The binder in this exercise, a nanobody, covers a patch of its target where helices lie beside strands and a loop, and where nonpolar side chains mix with charged ones. The target is a DRBM domain-containing protein from the fungal family Mycenaceae, and the sequence may be just one domain of it.

Target: MASSVTRMNNYLQSKGQAHLLSWSESSSGPSNQIAWTIQCKVDGDVLGTGVADTKASAREAAASQALQTLGL

Starting nanobody: QVQLVESGGGSAQPGGSLRLSCAVSGSGIVVLAAGWFRQAPGKQRELVARISRSGDTINYADSVKGRFTISRDNGWNTVYLQSNSLKPEDSAVYYCNVRVLDLETIRKPEYWGQGTQVTVSS

Computed backbone of the complex, before any changes:
């Protein structure tokens, strides 16, 4: 099954707009308890936010929320 | 096609309250931001309040801070303006505005309501 990140990219690619997909990343907490916050953006608008202990998990969560916002 | 229907306008006494509502309908769109603008006779239309989907961006005109609150339901089907401690200078036609993401074109058009009159007696 395709990841939420892949599904977001595929959706925008299907509209010829893959270049509009971008991400913001930030982290907080001590080095042994990092919390990553990632935002999934389309043309600068935040459609999903994910928080997790790894970048990959946070990005997947942000993408999952963005898909839900888009009704996909 | 996106349609906006404002309601909740009318007359109030000074110090009173009104709750304005903006019903947003349409398919194939996601609301990215919504706001309320107002225009009194002889004046330019001015921003009153705006809320963005990012959740962290809410802006108010200085003249309404602490008195007006913008909000929306979870689905962004309705946008509200709770207008408290009303003053005669708040009298104006209030317009709802939304910016949407068009899911087919990935364009971000804006739409305006027809306006609802708010009149605060002097």
């Amino acid at each position: 099954m395709a990841s939420s990140v892949t599904r977001m990219n595929n959706y925008l690619q299907s509209k010829g707009q893959a270049h509009l997909l971008s991400w913001s990343e930030s982290s907080s907490g001590p080095s042994n308890q990092i919390a990553w916050t990632i935002q999934c953006k389309v043309d600068g608008d935040v459609l999903g936010t994910g928080v997790a202990d790894t970048k990959a998990s946070a990005r997947e969560a942000a993408a999952s929320q963005a898909l839900q916002t888009l009704g996909l | 096609q996106v349609q906006l229907v404002e309601s909740g306008g009318g007359s109030a006494q000074p110090g009173g309250s009104l709750r304005l509502s903006c019903a947003v309908s349409g398919s194939g769109i996601v609301v990215l931001a919504a706001g309320w603008f107002r225009q009194a006779p002889g004046k330019q239309r001015e921003l009153v309040a705006r809320i963005s989907r990012s959740g962290d961006t809410i802006n108010y005109a200085d003249s309404v801070k602490g008195r007006f609150t913008i909000s929306r339901d979870n689905g962004w089907n309705t946008v509200y303006l709770q207008s408290n401690s009303l003053k005669p200078e708040d009298s104006a036609v209030y317009y709802c505005n939304v910016r949407v993401l068009d899911l087919e074109t990935i364009r971000k058009p804006e739409y305006w309501g027809q306006g609802t009159q708010v009149t605060v007696s002097s």

Numbering runs sequentially along each chain, with no antibody scheme. All structures and binding outcomes here come from computation, not measurement. Every mutation is in the nanobody, and each mutant is built on and compared with the working design, the best one so far.

## Mutant 1: positions 32 and 106

Leu32 in CDR1 rests against the target's Asp45, and Ile106 in CDR3 against its Tyr11, Leu12, Lys15 and Gln17. Is the predicted effect of L32T+I106T enhancing, neutral or detrimental?

Strongly detrimental. No reliable binding arrangement emerges. Threonine is smaller and more polar than either residue, so lost nonpolar contact is a plausible cause, at one site or both.

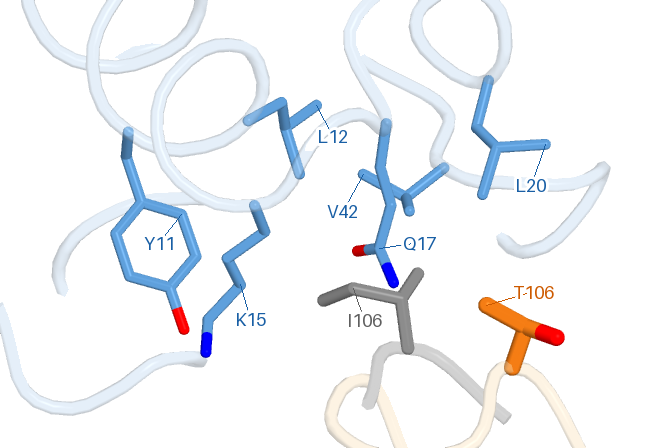
I106T near target Tyr11, Leu12, Lys15 and Gln17, with the old side chain gray, the new one orange and target residues blue. The close-ups each come from a single predicted structure, whose polar contacts are dashed; only those that persist from model to model count as bonds in the text.

## Mutant 2: positions 30 and 54

Val30 in CDR1 lies against the target's helical Thr69 and Leu70, while Ser54 in CDR2 grazes its Val46. Suppose someone claims that V30I+S54Y is a better predicted binder. Do you agree?

Disagree; it is predicted to bind far worse, and its placement is uncertain. Both side chains grow, so either may crowd the interface.

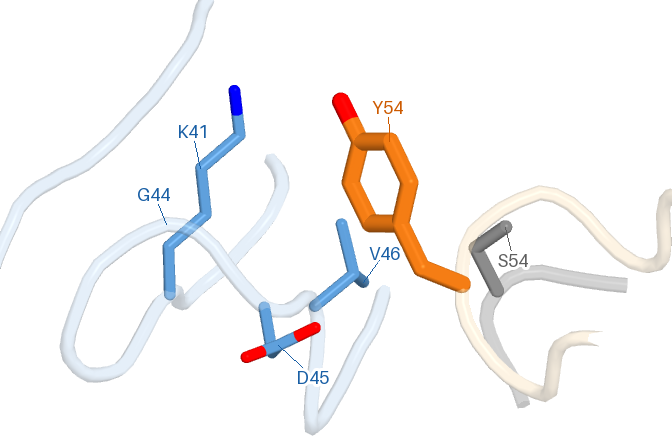
S54Y near target Lys41, Asp45 and Val46.

## Mutant 3: positions 53 and 103

Arg53 in CDR2 only brushes target Val46, Leu47 and Thr69. Leu103 in CDR3 has a backbone hydrogen bond to target Tyr11. Does R53S+L103V damage predicted binding?

It doesn't; predicted binding improves greatly, and this becomes the working design. Ser53 hydrogen-bonds to the backbone of Val46. Val103 keeps the backbone bond and adds packing against Tyr11 and Leu70. Elsewhere, the nanobody's Asp56 gains a hydrogen bond to target Gln39, and its framework Trp76 settles against Leu47 and Thr69. The shorter side chains may let the surfaces fit more closely, though this mutant cannot divide the credit.

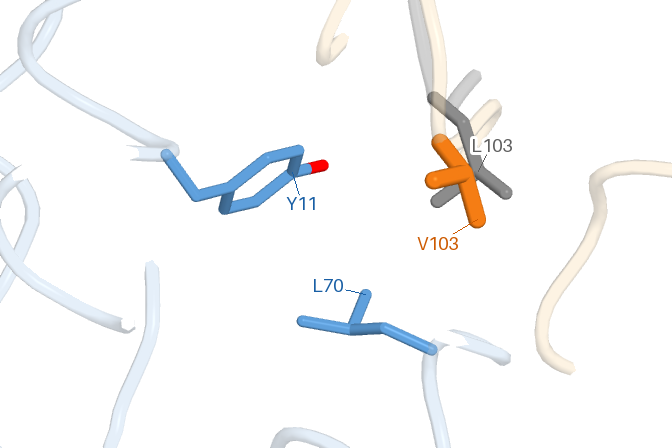
L103V near target Tyr11 and Leu70.

## Mutant 4: positions 30 and 53

Val30 touches target Thr69 and Leu70, and Ser53 bonds to the backbone of target Val46. Does V30A+S53N leave predicted binding unchanged?

No, it drops sharply, and the complex cannot be modelled with confidence. Alanine probably leaves a gap against the helix, and asparagine may be too long to reproduce serine's bond.

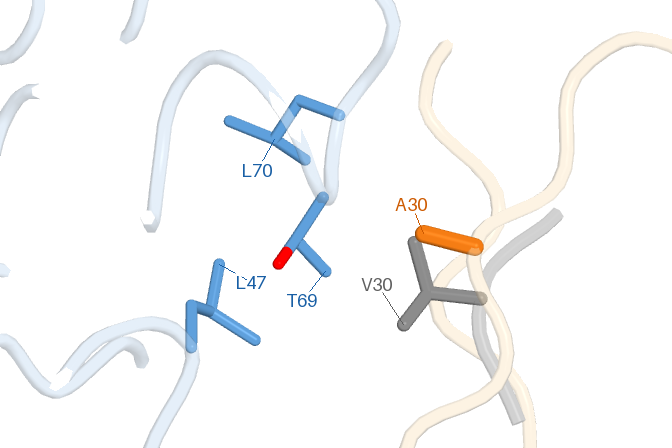
V30A near target Leu47, Thr69 and Leu70.

## Mutant 5: positions 30 and 103

Val30 and Val103 both touch the target's Leu70, with Val30 also meeting Thr69 and Val103 meeting Tyr11. Would V30L+V103L be expected to bind better or worse than the working design?

Much worse, with no dependable pose. Leucine is as nonpolar as valine but longer and branched farther from the backbone, which suggests that shape matters around Leu70.

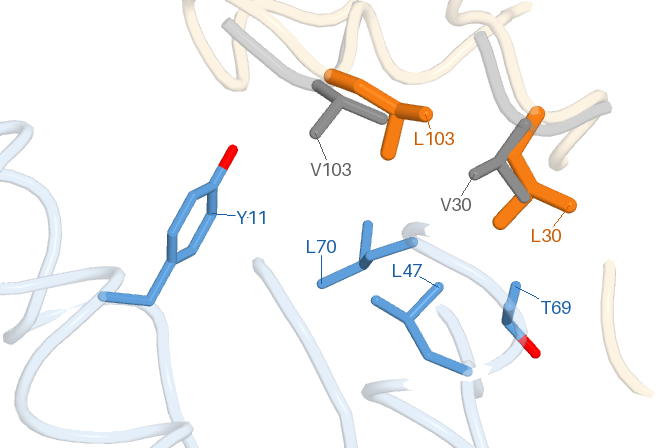
V103L and V30L near target Tyr11, Leu47, Thr69 and Leu70.

## Mutant 6: positions 30 and 108

Val30 sits on target Thr69 and Leu70. Lys108 in CDR3 forms salt bridges with target Asp43 and Asp45, and also lies along Asp43 and hydrogen-bonds to its backbone. What consequence does V30L+K108N have for predicted binding?

It becomes far weaker, and no trustworthy pose is found. Asparagine lacks the charge and reach that suit lysine to the aspartates, but Leu30 could also be responsible.

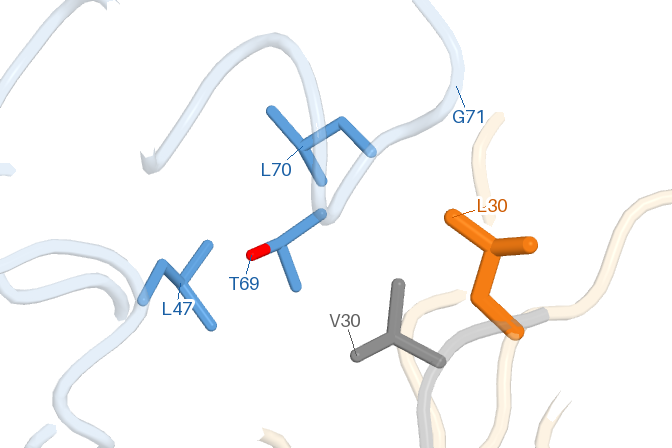
V30L near target Leu47, Thr69 and Leu70.

## Mutant 7: positions 53 and 103

Ser53 bonds to the backbone of target Val46, and Val103 nestles against target Tyr11 and Leu70. How would you classify the predicted effect of S53T+V103I?

Strongly detrimental. Ile103 retains valine's contacts, but Thr53 bonds to Asp45 instead of Val46. The nanobody's Ser54, Asp56 and Trp76 lose touch with Val46, Gln39 and Leu47, respectively. Each mutation adds only a methyl group, yet one or both apparently displace the nanobody from the strands.

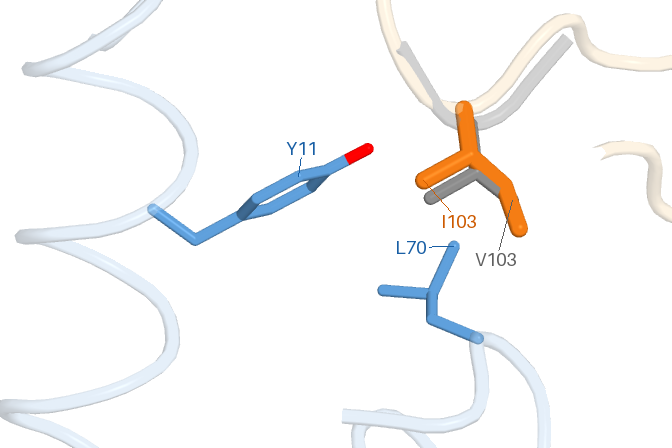
V103I near target Tyr11 and Leu70.

## Mutant 8: positions 53 and 103

Again Ser53 starts out bonded to target Val46, with Val103 against target Tyr11 and Leu70. The claim is that S53R+V103T improves predicted binding. Agree or disagree?

Disagree; it is about equal, and the working design stays. Thr103 keeps the backbone bond to Tyr11 and the packing on Leu70. Arg53 makes only glancing contact, and the Ser54–Val46, Asp56–Gln39 and Trp76–Leu47 contacts disappear.

This mutant differs from the starting nanobody only by threonine for leucine at 103, yet it matches a much improved design. That suggests a small, branched residue at 103 supplies much of the predicted gain, and that those strand contacts are not essential.

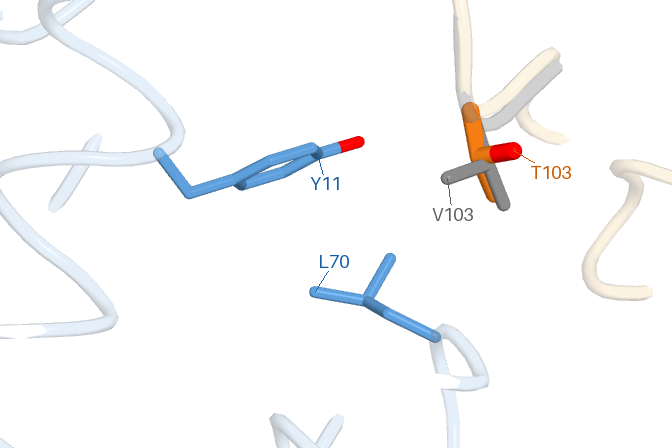
V103T near target Tyr11 and Leu70.

## Mutant 9: positions 32 and 103

Leu32 leans on target Asp45, and Val103 on target Tyr11 and Leu70. Does L32I+V103I harm predicted binding?

It does; predicted binding suffers. Both isoleucines keep the old partners, but the hydrogen bonds from Ser53 and Asp56 vanish, as does Trp76's contact with target Leu47. Ile103 has now appeared in two weaker mutants, hinting that it is too large, although it is never tested alone.

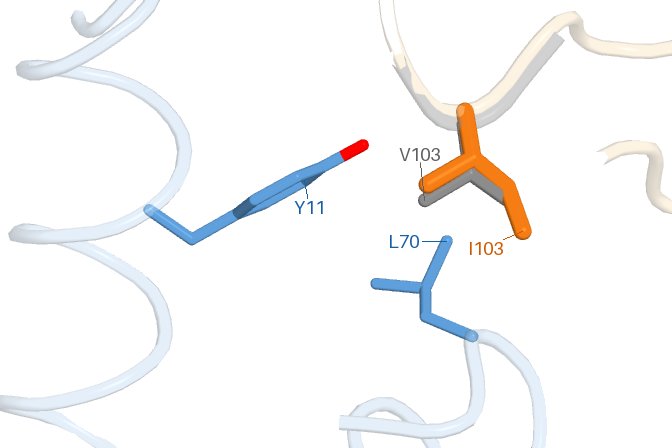
V103I near target Tyr11 and Leu70.

## Mutant 10: positions 53 and 54

Ser53 bonds to the backbone of target Val46, and Ser54 now rests against that same residue. Is predicted binding unchanged by S53N+S54L?

No, it goes down. Leu54 still touches Val46, but Asn53 finds no lasting partner, and both Asp56 and Trp76 come away from the target. The new pair may sit less well against the strand than the serines do.

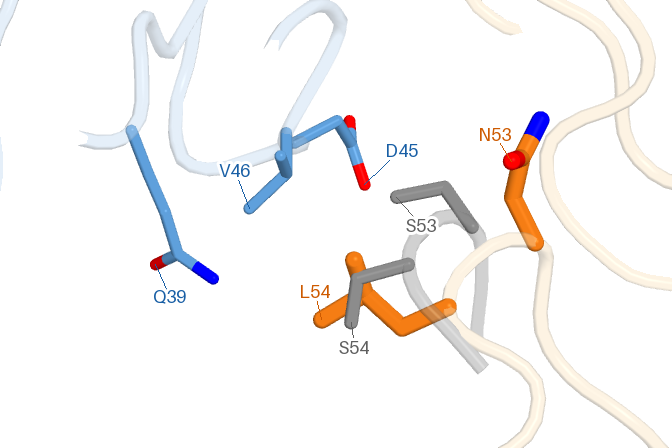
S54L and S53N near target Gln39, Asp45 and Val46.

## Mutant 11: positions 56 and 108

Asp56 in CDR2 hydrogen-bonds to target Gln39, and Lys108 pairs with target Asp43 and Asp45. Should D56S+K108N bind better or worse in the prediction?

Far worse, with no convincing pose. Mutant 8 manages without the Gln39 bond, so the loss of lysine's positive charge is the likelier cause.

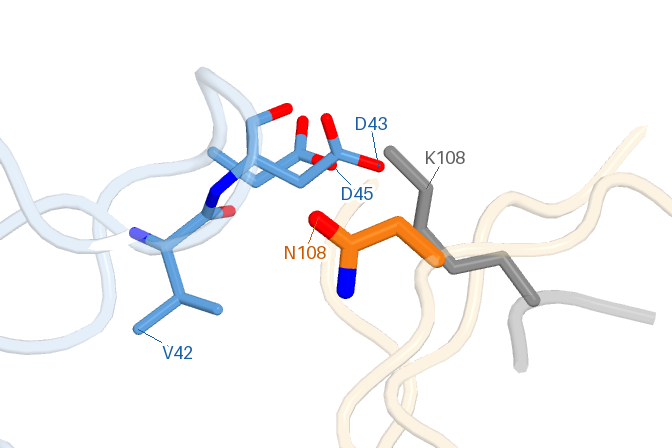
K108N near target Val42, Asp43 and Asp45.

## Mutant 12: positions 53 and 106

Ser53 holds the backbone of target Val46. In the working design, Ile106 touches just Tyr11 and Lys15 of the target. What does S53P+I106F do to predicted binding?

It weakens it greatly. Phe106 spreads onto Leu12, Gln17, Leu20 and Val42 as well, but Val103 loses its packing against Tyr11. Pro53, which cannot donate a hydrogen bond, only skims the strand, and the Ser54 and Asp56 contacts go. The ring may be wedging CDR3 out of place, or proline may be distorting CDR2.

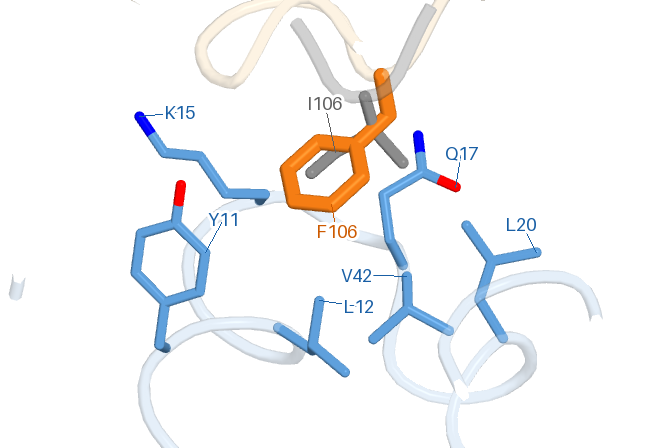
I106F near target Tyr11, Leu12, Lys15, Gln17, Leu20 and Val42.

## Mutant 13: positions 30 and 106

Val30 meets target Thr69 and Leu70, and Ile106 meets target Tyr11 and Lys15. Is V30L+I106L predicted to be enhancing, neutral or detrimental?

Strongly detrimental. Leu106 extends its contact to Leu12 and Gln17, but Leu30 loses Leu70, and the nanobody's Ser53, Ser54 and Asp56 let go of the strands. Suspicion falls on Leu30, which also appears in mutants 5 and 6.

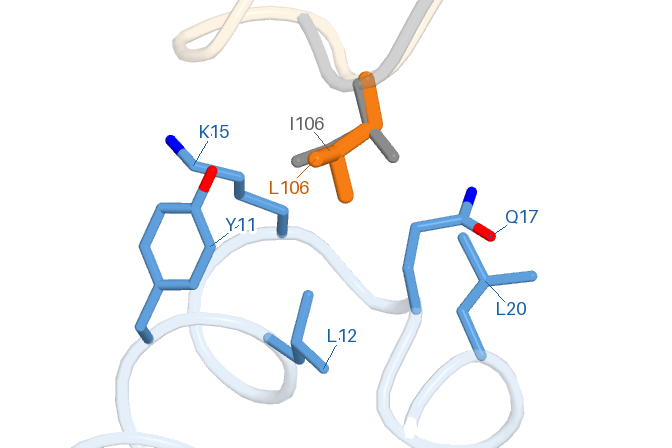
I106L near target Tyr11, Leu12, Lys15 and Gln17.

## Mutant 14: positions 53 and 108

Ser53 bonds to target Val46, and Lys108 bridges target Asp43 and Asp45. Would you agree that S53R+K108Q is a better predicted binder?

No; it is predicted to bind much worse. Gln108 hydrogen-bonds to Asp43 but cannot form salt bridges. Arg53 barely reaches the target, and Asp56 and Trp76 lose their contacts. Since mutant 8 tolerates Arg53, the missing charge at 108 is the more probable explanation.

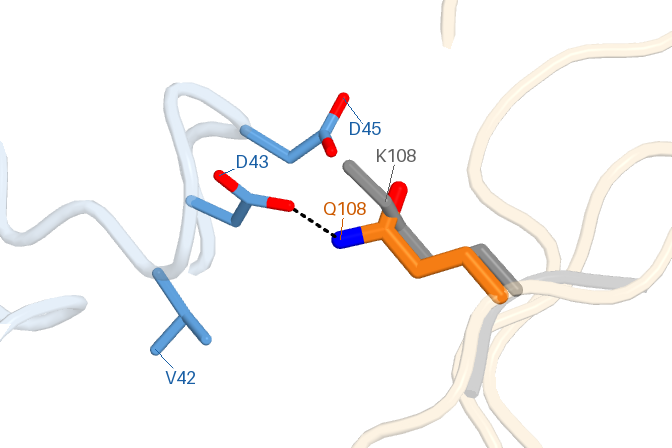
K108Q near target Val42, Asp43 and Asp45.

## Mutant 15: positions 32 and 101

Leu32 lies against target Asp45, while Leu101 in CDR3 lightly touches target Leu47 and Leu70. Does L32F+L101K hurt predicted binding?

It does, severely, and no reliable complex results. Phenylalanine may be too bulky at 32, and lysine brings a charge close to nonpolar leucines. Either could account for the result.

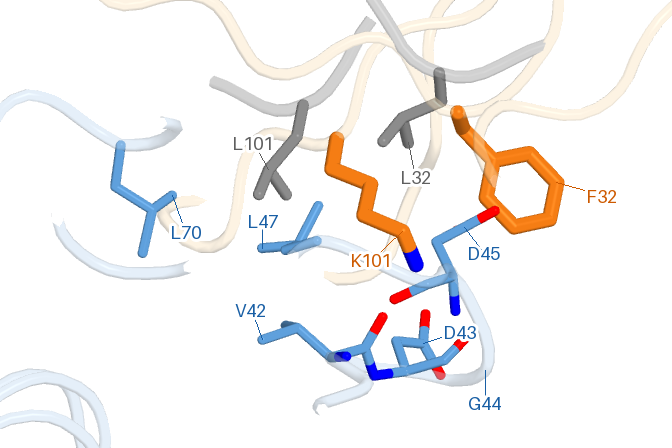
L101K and L32F, laid onto the working design's pose, near target Asp43, Asp45, Leu47 and Leu70.

## Mutant 16: positions 30 and 32

In CDR1, Val30 contacts target Thr69 and Leu70, and Leu32 contacts target Asp45. Does predicted binding stay the same with V30I+L32V?

No, it falls steeply. Val32 still meets Asp45, but Ile30 keeps only Leu70. The nanobody's Leu101 gains contact with Leu47, while its Trp76 leaves Leu47 and Thr69 and its Val103 leaves Leu70. Moving one carbon's worth of bulk within CDR1 seems enough to upset this nonpolar cluster.

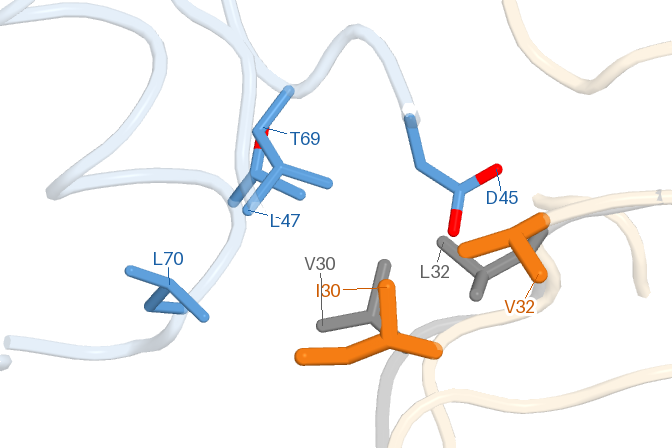
V30I and L32V near target Asp45, Leu47, Thr69 and Leu70.

## Mutant 17: positions 54 and 106

Ser54 rests on target Val46, and Ile106 on target Tyr11 and Lys15. Would S54N+I106L be expected to bind better or worse than the working design?

Better, and it becomes the working design. Asn54 stays against Val46, while Leu106 covers Leu12 and Gln17 along with Tyr11 and Lys15. Leucine may fit this helical patch better, though asparagine could share the credit. Leu106 makes the same contacts in mutant 13, which further implicates Leu30 there.

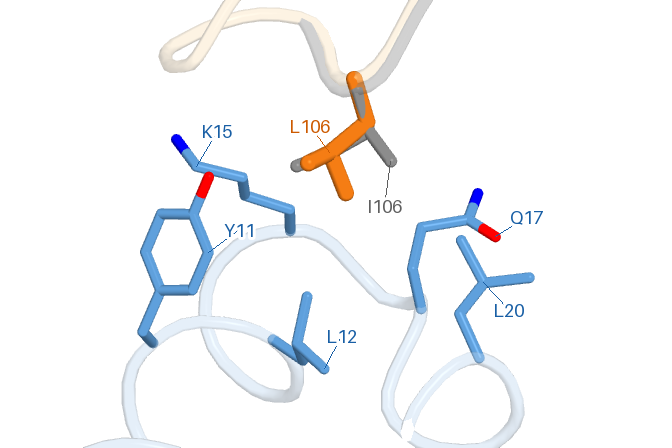
I106L near target Tyr11, Leu12, Lys15 and Gln17.

## What this target wants

The best design overall carries R53S+S54N+L103V+I106L. It has a confidently modelled interface and is predicted to bind far better than the starting nanobody.

Final nanobody: QVQLVESGGGSAQPGGSLRLSCAVSGSGIVVLAAGWFRQAPGKQRELVARISSNGDTINYADSVKGRFTISRDNGWNTVYLQSNSLKPEDSAVYYCNVRVLDVETLRKPEYWGQGTQVTVSS

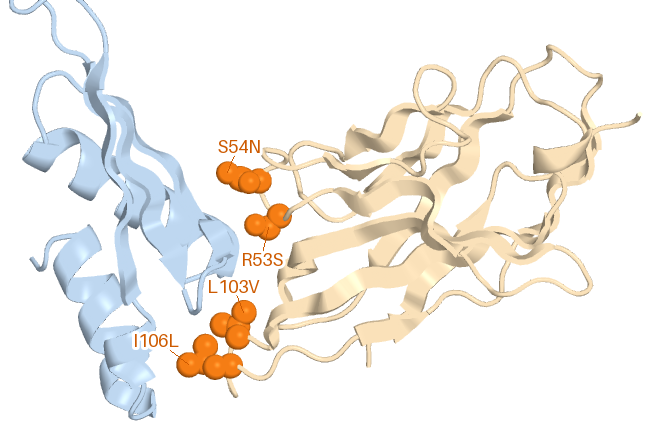
The whole final complex, with the target pale blue, the nanobody pale orange and side chains that differ from the start as orange spheres.

In CDR3, the predictions favor a compact, branched residue at 103, valine or threonine, beside the target's Tyr11 and Leu70. They favor leucine at 106 against Tyr11, Leu12, Lys15 and Gln17, and positively charged lysine at 108 facing Asp43 and Asp45. The nanobody's Glu104, never varied, adds a salt bridge to target Lys15.

In CDR1, they favor keeping Val30 against target Thr69 and Leu70, and Leu32 against target Asp45. Every mutant that alters either is predicted to bind worse, though always with a second mutation present.

In CDR2, the favored design has small polar residues, Ser53 and Asn54, along target Val46, although arginine at 53 can be tolerated. The nanobody's Asp56 and Trp76 extend the interface to target Gln39, Leu47 and Thr69.

The predictions argue against neutralizing 108, enlarging 103, or reshaping 30 and 32. More tentatively, they disfavor threonine or phenylalanine at 106 and threonine, asparagine or proline at 53. Overall, they favor a close fit and matched charges over added bulk.